# An antibody Fv against a heavy-metal-associated domain

The target is a bacterial heavy-metal-associated domain-containing protein. The antibody sits mainly on its β-strands and adjoining loops. The structures here are models, and every statement about binding rests on computation, not experiment.

Target sequence: MRTEILKVTGMTCGGCVSIIENALRTVPGVSSVAVSLANQEAIVQFSEAQTSQEQLQSAIEKAGYGVAKSGLAAPVSAKGGCCA

Starting Fv: VH: QVQLVQSGAEVKKPGSSVKVSCKASGGTYRYLAISWVRQAPGQGLEWMGWIFINFSFTNYAQKFQGRVIITADESSNTAYMELNSLKSEDTAVYYCAKEKIEIDGETGRLTFGGFGIWGQGTMVTVSS VL: DIVLTQTPLSLPVSLGDQASISCRSSQSLLDDDDDSYLHWYLQKPGQSPKLLIYKVSNRASGVPDRFSGSGSGTDFTLKISRVEAEDLGVYFCSQQQGPLTVTFGAGTKLELK

Numbering runs sequentially along each chain, without an antibody scheme. Antibody residues are labelled heavy or light; unlabelled residues belong to the target.

At the outset, heavy CDR3 pairs its backbone with T3 and I5, heavy CDR2 lays aromatic rings around A34 and I43, and heavy R30 and light D33 form salt bridges with E41 and R2, respectively. Each round mutates the reference, the best design so far, and is judged against it.

## Light CDR3 and the face of the sheet

Round 1 makes light P99F, and predicted binding is stronger. The proline only grazes Q45, whereas phenylalanine rests against T3 and I43 and hydrogen-bonds to Q45 through its backbone. Covering more of the sheet probably helps, though contacts also shift elsewhere: heavy I103 gains I5, while heavy T107 loses Q53. This becomes the reference.

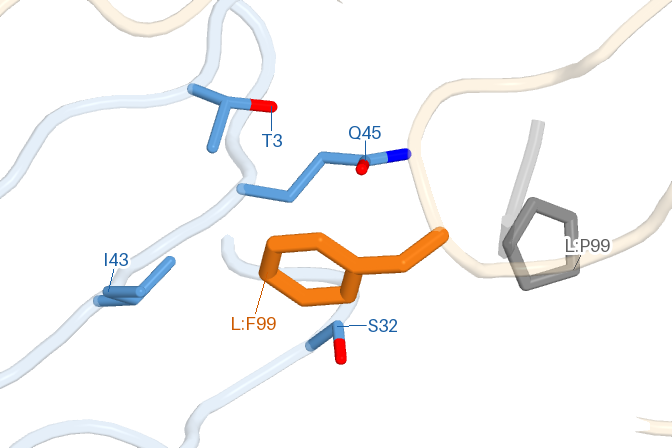
Light P99F near T3, S32, I43 and Q45, with the old binder laid onto the new pose, the old side chain gray, the new one orange and target residues blue. Only one of the repeated predictions is pictured each time, with dashes for its possible hydrogen bonds; the description keeps to bonds found in a majority of the models.

In round 2, heavy F55H sharply decreases predicted affinity. Phenylalanine covers A34, V35, S36, E41 and I43. Histidine hydrogen-bonds to E41 but gives up V35, and heavy R30 loses its hydrogen bonds to N39. A polar ring seems a poor exchange on this largely nonpolar patch.

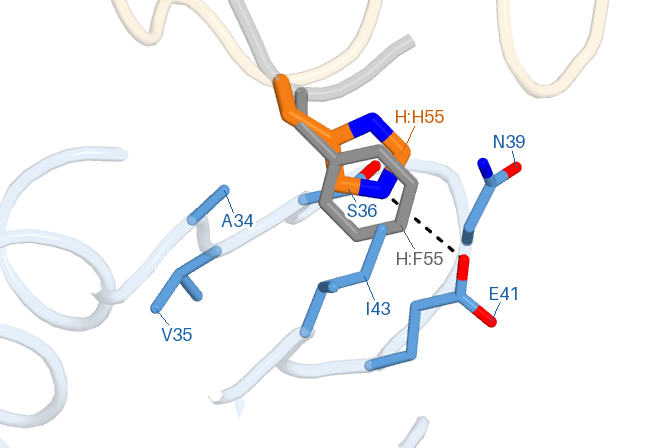
Heavy F55H among A34, V35, S36, E41 and I43.

Round 3 combines heavy F57A, heavy L110Y and light D32A, and is predicted to destabilize the complex greatly. Heavy A57 scarcely reaches A34, and light A32 loses the hydrogen bonds to the M1 and E48 backbones. Heavy Y110 keeps the leucine's contacts with T3, I5 and I43. The truncations are plausible causes, but no mutation is isolated.

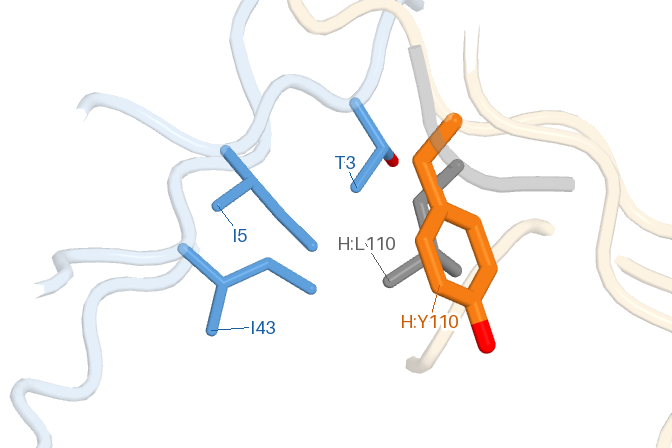
Heavy L110Y beside T3, I5 and I43.

Light F99Y, in round 4, weakens predicted binding. Tyrosine lies against M1, abandoning T3, I43 and the backbone bond to Q45. Its hydroxyl may be hard to accommodate where phenylalanine sits.

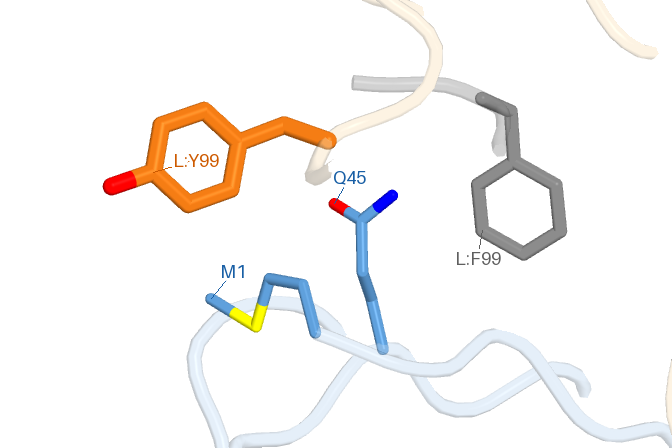
Light F99Y with M1 and Q45, the old binder superimposed on the new pose.

Round 5 tries light L100Y, which is predicted to be neutral. A nonpolar contact with M1 gives way to a hydrogen bond with S31, apparently an even trade. The reference keeps leucine.

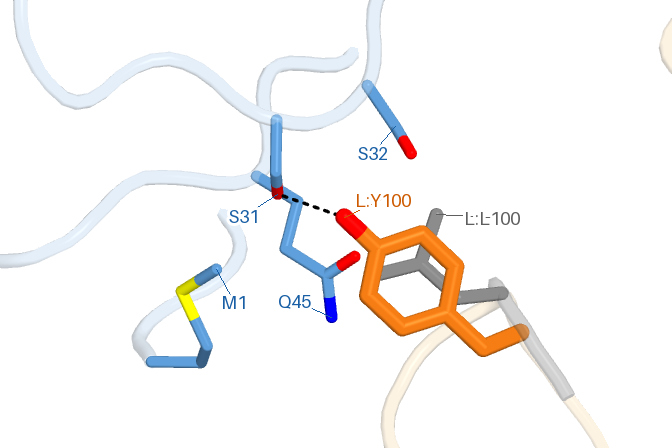
Light L100Y near M1, S31, S32 and Q45.

## Around the target's N-terminus

Round 6 brings together heavy R109K, light D32S and light G98D, and predicted affinity increases. Lysine, like arginine, lies against the positively charged R2, and light D98 only brushes Q45, as glycine does. Light S32 hydrogen-bonds to E48 without the aspartate's like charge, while light F99 loses its bond to Q45. Relief of repulsion is conceivable, but this round cannot assign credit. All three mutations are carried forward.

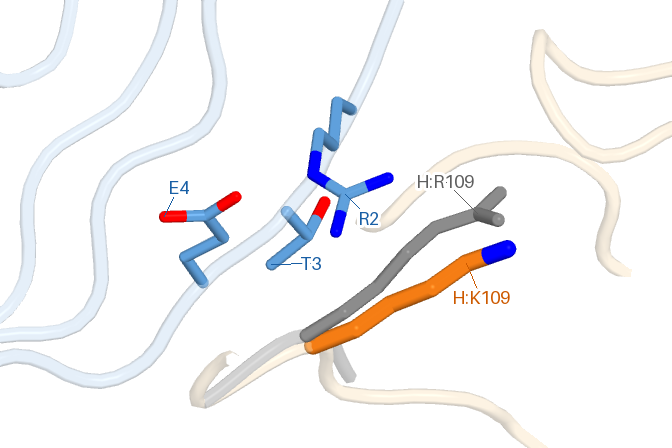
Heavy R109K alongside R2, T3 and E4.

## Heavy CDR2 over A34

With heavy F57V in round 7, predicted binding is weaker. Valine still touches A34, but presumably covers less surface than the ring. Light F99 also loses contact with T3.

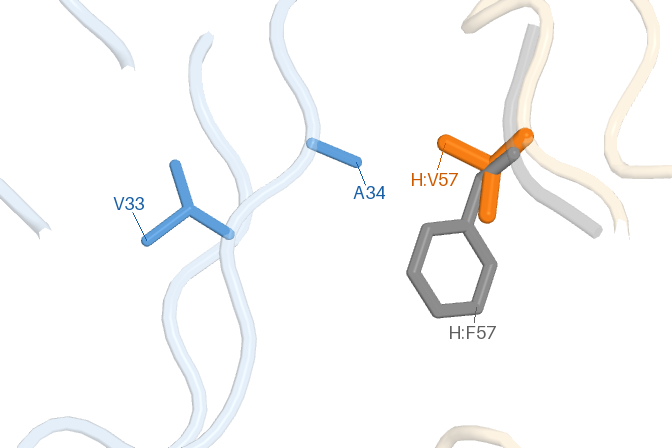
Heavy F57V next to V33 and A34.

Round 8 makes heavy F57W, which is predicted to stabilize the complex. Where phenylalanine meets only A34, tryptophan spans S32, A34 and I43, suggesting that this part of the sheet rewards a broad, flat side chain. Light D98 and light L100 also engage Q45, although light F99 leaves I43. The tryptophan joins the reference.

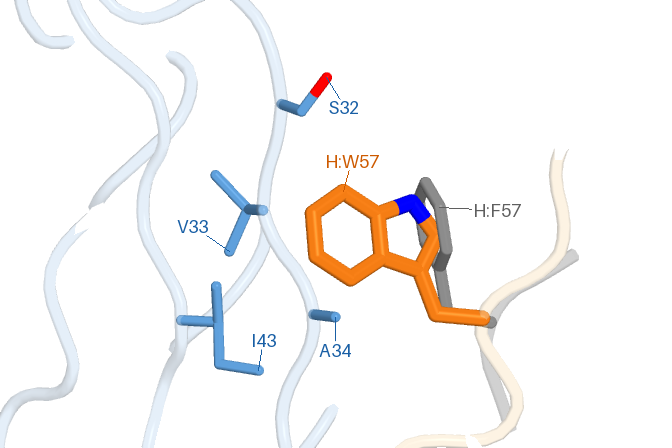
Heavy F57W with S32, V33, A34 and I43.

## The rim of the interface

Light S36T, in round 9, is predicted to be deleterious. Neither side chain makes lasting contact with the target, and the contacts do not explain the loss.

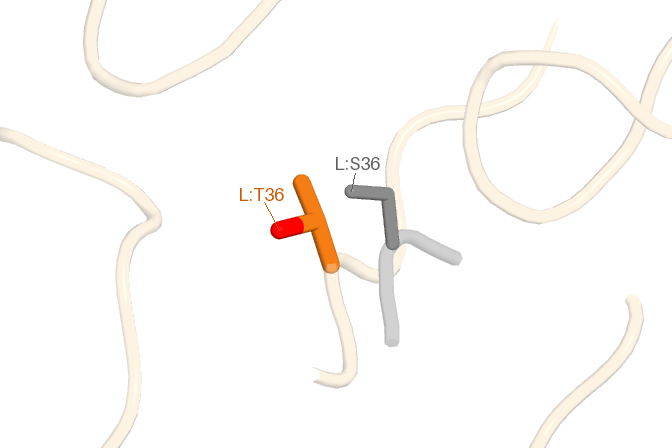
Light S36T, with no target residue near enough to draw.

Round 10 introduces heavy T111D, and predicted affinity decreases. This position also stays off the target before and after. A new charge might disturb heavy CDR3 beside its paired backbone, but that is conjecture.

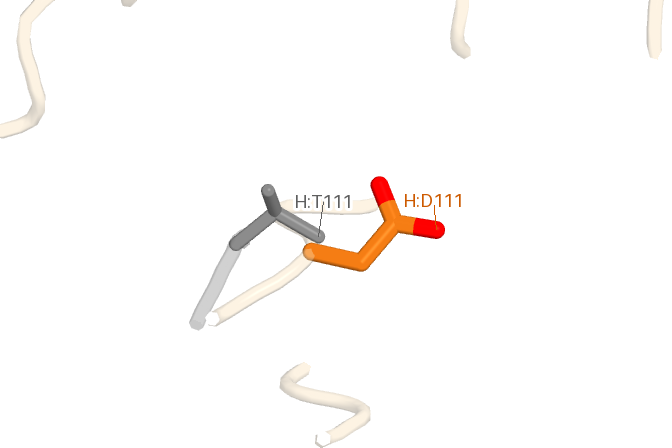
Heavy T111D, with no target residue in range.

Round 11 is the reversion light S32D, and predicted binding is essentially unchanged. Aspartate trades serine's hydrogen bond to E48 for bonds to the M1 and E48 backbones, and restores the like-charge pairing. This weakens the case that removing that charge explains round 6. Serine stays in the reference.

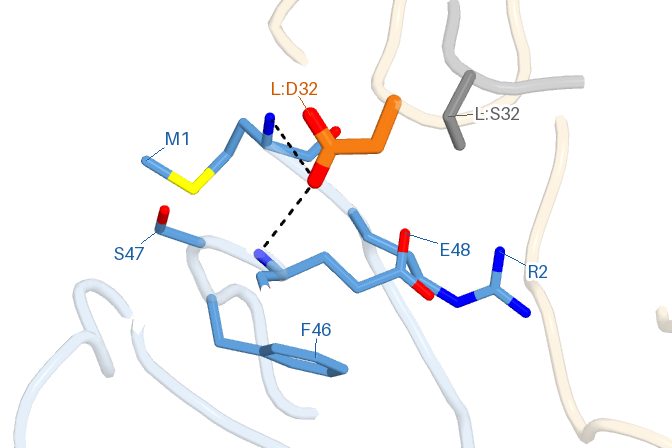
Light S32D near M1, R2 and E48.

Heavy E106D, in round 12, is predicted to be neutral. Glutamate only skims S70, so the shorter aspartate probably loses little by falling out of reach. The mutation is not kept.

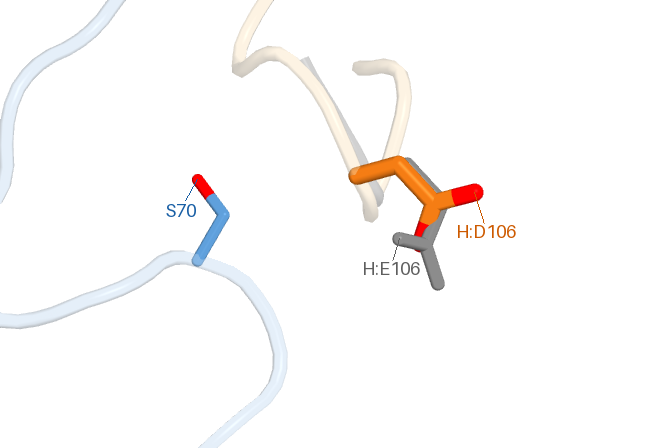
Heavy E106D and the target's S70.

## The heavy-chain loops and their surroundings

Round 13 combines heavy N54G, heavy F55M and heavy T107I; predicted binding is much weaker. Glycine loses the backbone hydrogen bond to S36, and methionine keeps most of the ring's contacts but not E41. Isoleucine exchanges hydrogen bonds to R2 and Q53 for contact with K7 and K69. Heavy R30 also lets go of N39. Any of these losses could contribute.

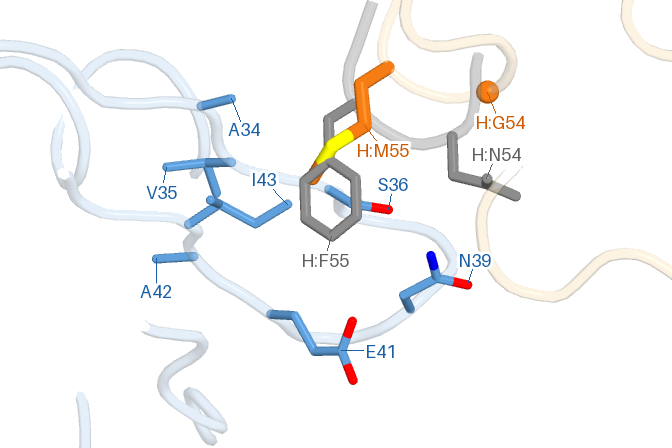
Heavy F55M and heavy N54G near A34, S36, N39, E41 and I43.

In round 14, heavy W57A, heavy E106Y and heavy G113L together decrease predicted affinity. Alanine gives up S32 and I43 and hardly meets A34, while the other two new residues have no stable target contact. Losing the indole is a likely cause, though indirect effects in heavy CDR3 remain possible.

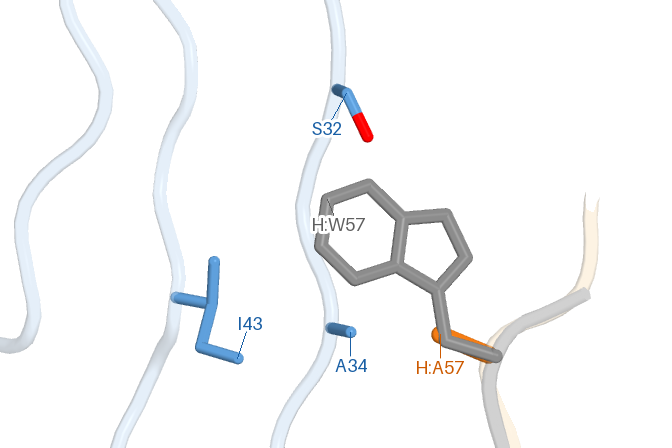
Heavy W57A opposite S32, A34 and I43.

Round 15 makes light Q96E, which is predicted to destabilize the complex. Neither residue engages the target steadily, so the effect is probably indirect. Heavy L110 trades I43 for E4 and light D98 loses its bond to Q45, although heavy W57 gains one to S32.

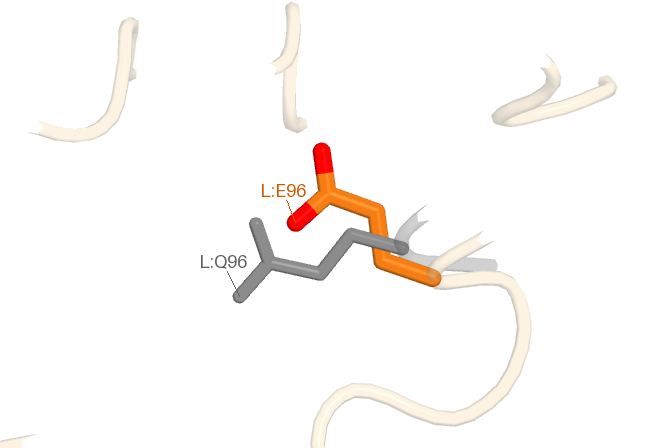
Light Q96E, with no target residue close enough to show.

Round 16 brings heavy R30T, heavy F52M and heavy W57G, and predicted affinity decreases steeply. Threonine keeps a backbone hydrogen bond to N39 but loses the E41 salt bridge. Methionine still meets I43, while glycine forfeits all the tryptophan's contacts. New hydrogen bonds from heavy S56 to E21 and V35 apparently fail to compensate, and the individual costs cannot be separated.

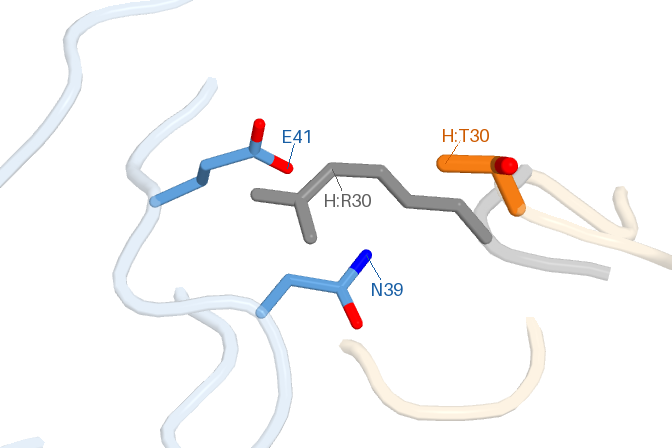
Heavy R30T beside N39 and E41.

## What the target wants

The best design is the reference from round 8, with predicted binding far stronger than at the start. It carries heavy F57W, heavy R109K, light D32S, light G98D and light P99F.

Final Fv: VH: QVQLVQSGAEVKKPGSSVKVSCKASGGTYRYLAISWVRQAPGQGLEWMGWIFINFSWTNYAQKFQGRVIITADESSNTAYMELNSLKSEDTAVYYCAKEKIEIDGETGKLTFGGFGIWGQGTMVTVSS VL: DIVLTQTPLSLPVSLGDQASISCRSSQSLLDSDDDSYLHWYLQKPGQSPKLLIYKVSNRASGVPDRFSGSGSGTDFTLKISRVEAEDLGVYFCSQQQDFLTVTFGAGTKLELK

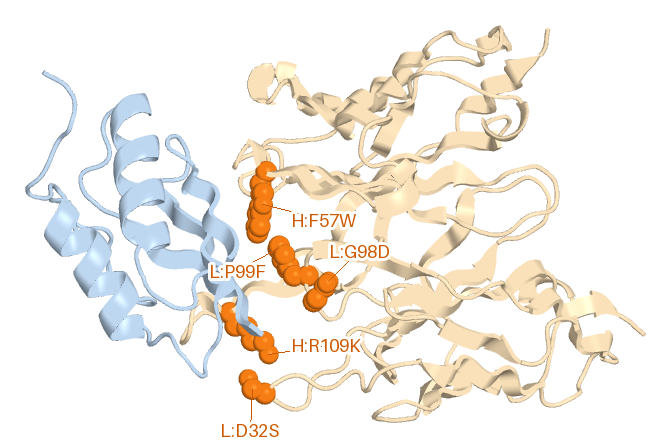
The whole final complex, with the target pale blue, the antibody pale orange and side chains that differ from the start as orange spheres.

The predictions favor broad aromatic cover of the sheet. The clearest preferences are phenylalanine at heavy 55, over A34 to S36, E41 and I43; tryptophan at heavy 57, across S32, A34 and I43; and phenylalanine at light 99, against T3.

Around these rings, the favored designs keep the backbone pairing of heavy G108 and heavy L110 with I5 and T3, the bond from heavy N54 to S36, and the salt bridges from heavy R30 to E41 and light D33 to R2, though none is tested alone. There is some latitude at the edge: serine or aspartate at light 32, leucine or tyrosine at light 100, and either acid at heavy 106.

The predictions argue against shrinking heavy 57, or making the rings at heavy 55 and light 99 more polar, even when a hydrogen bond is gained. They also disfavor new acids at heavy 111 and light 96, and threonine at light 36, so a position without direct target contact is not necessarily free to change.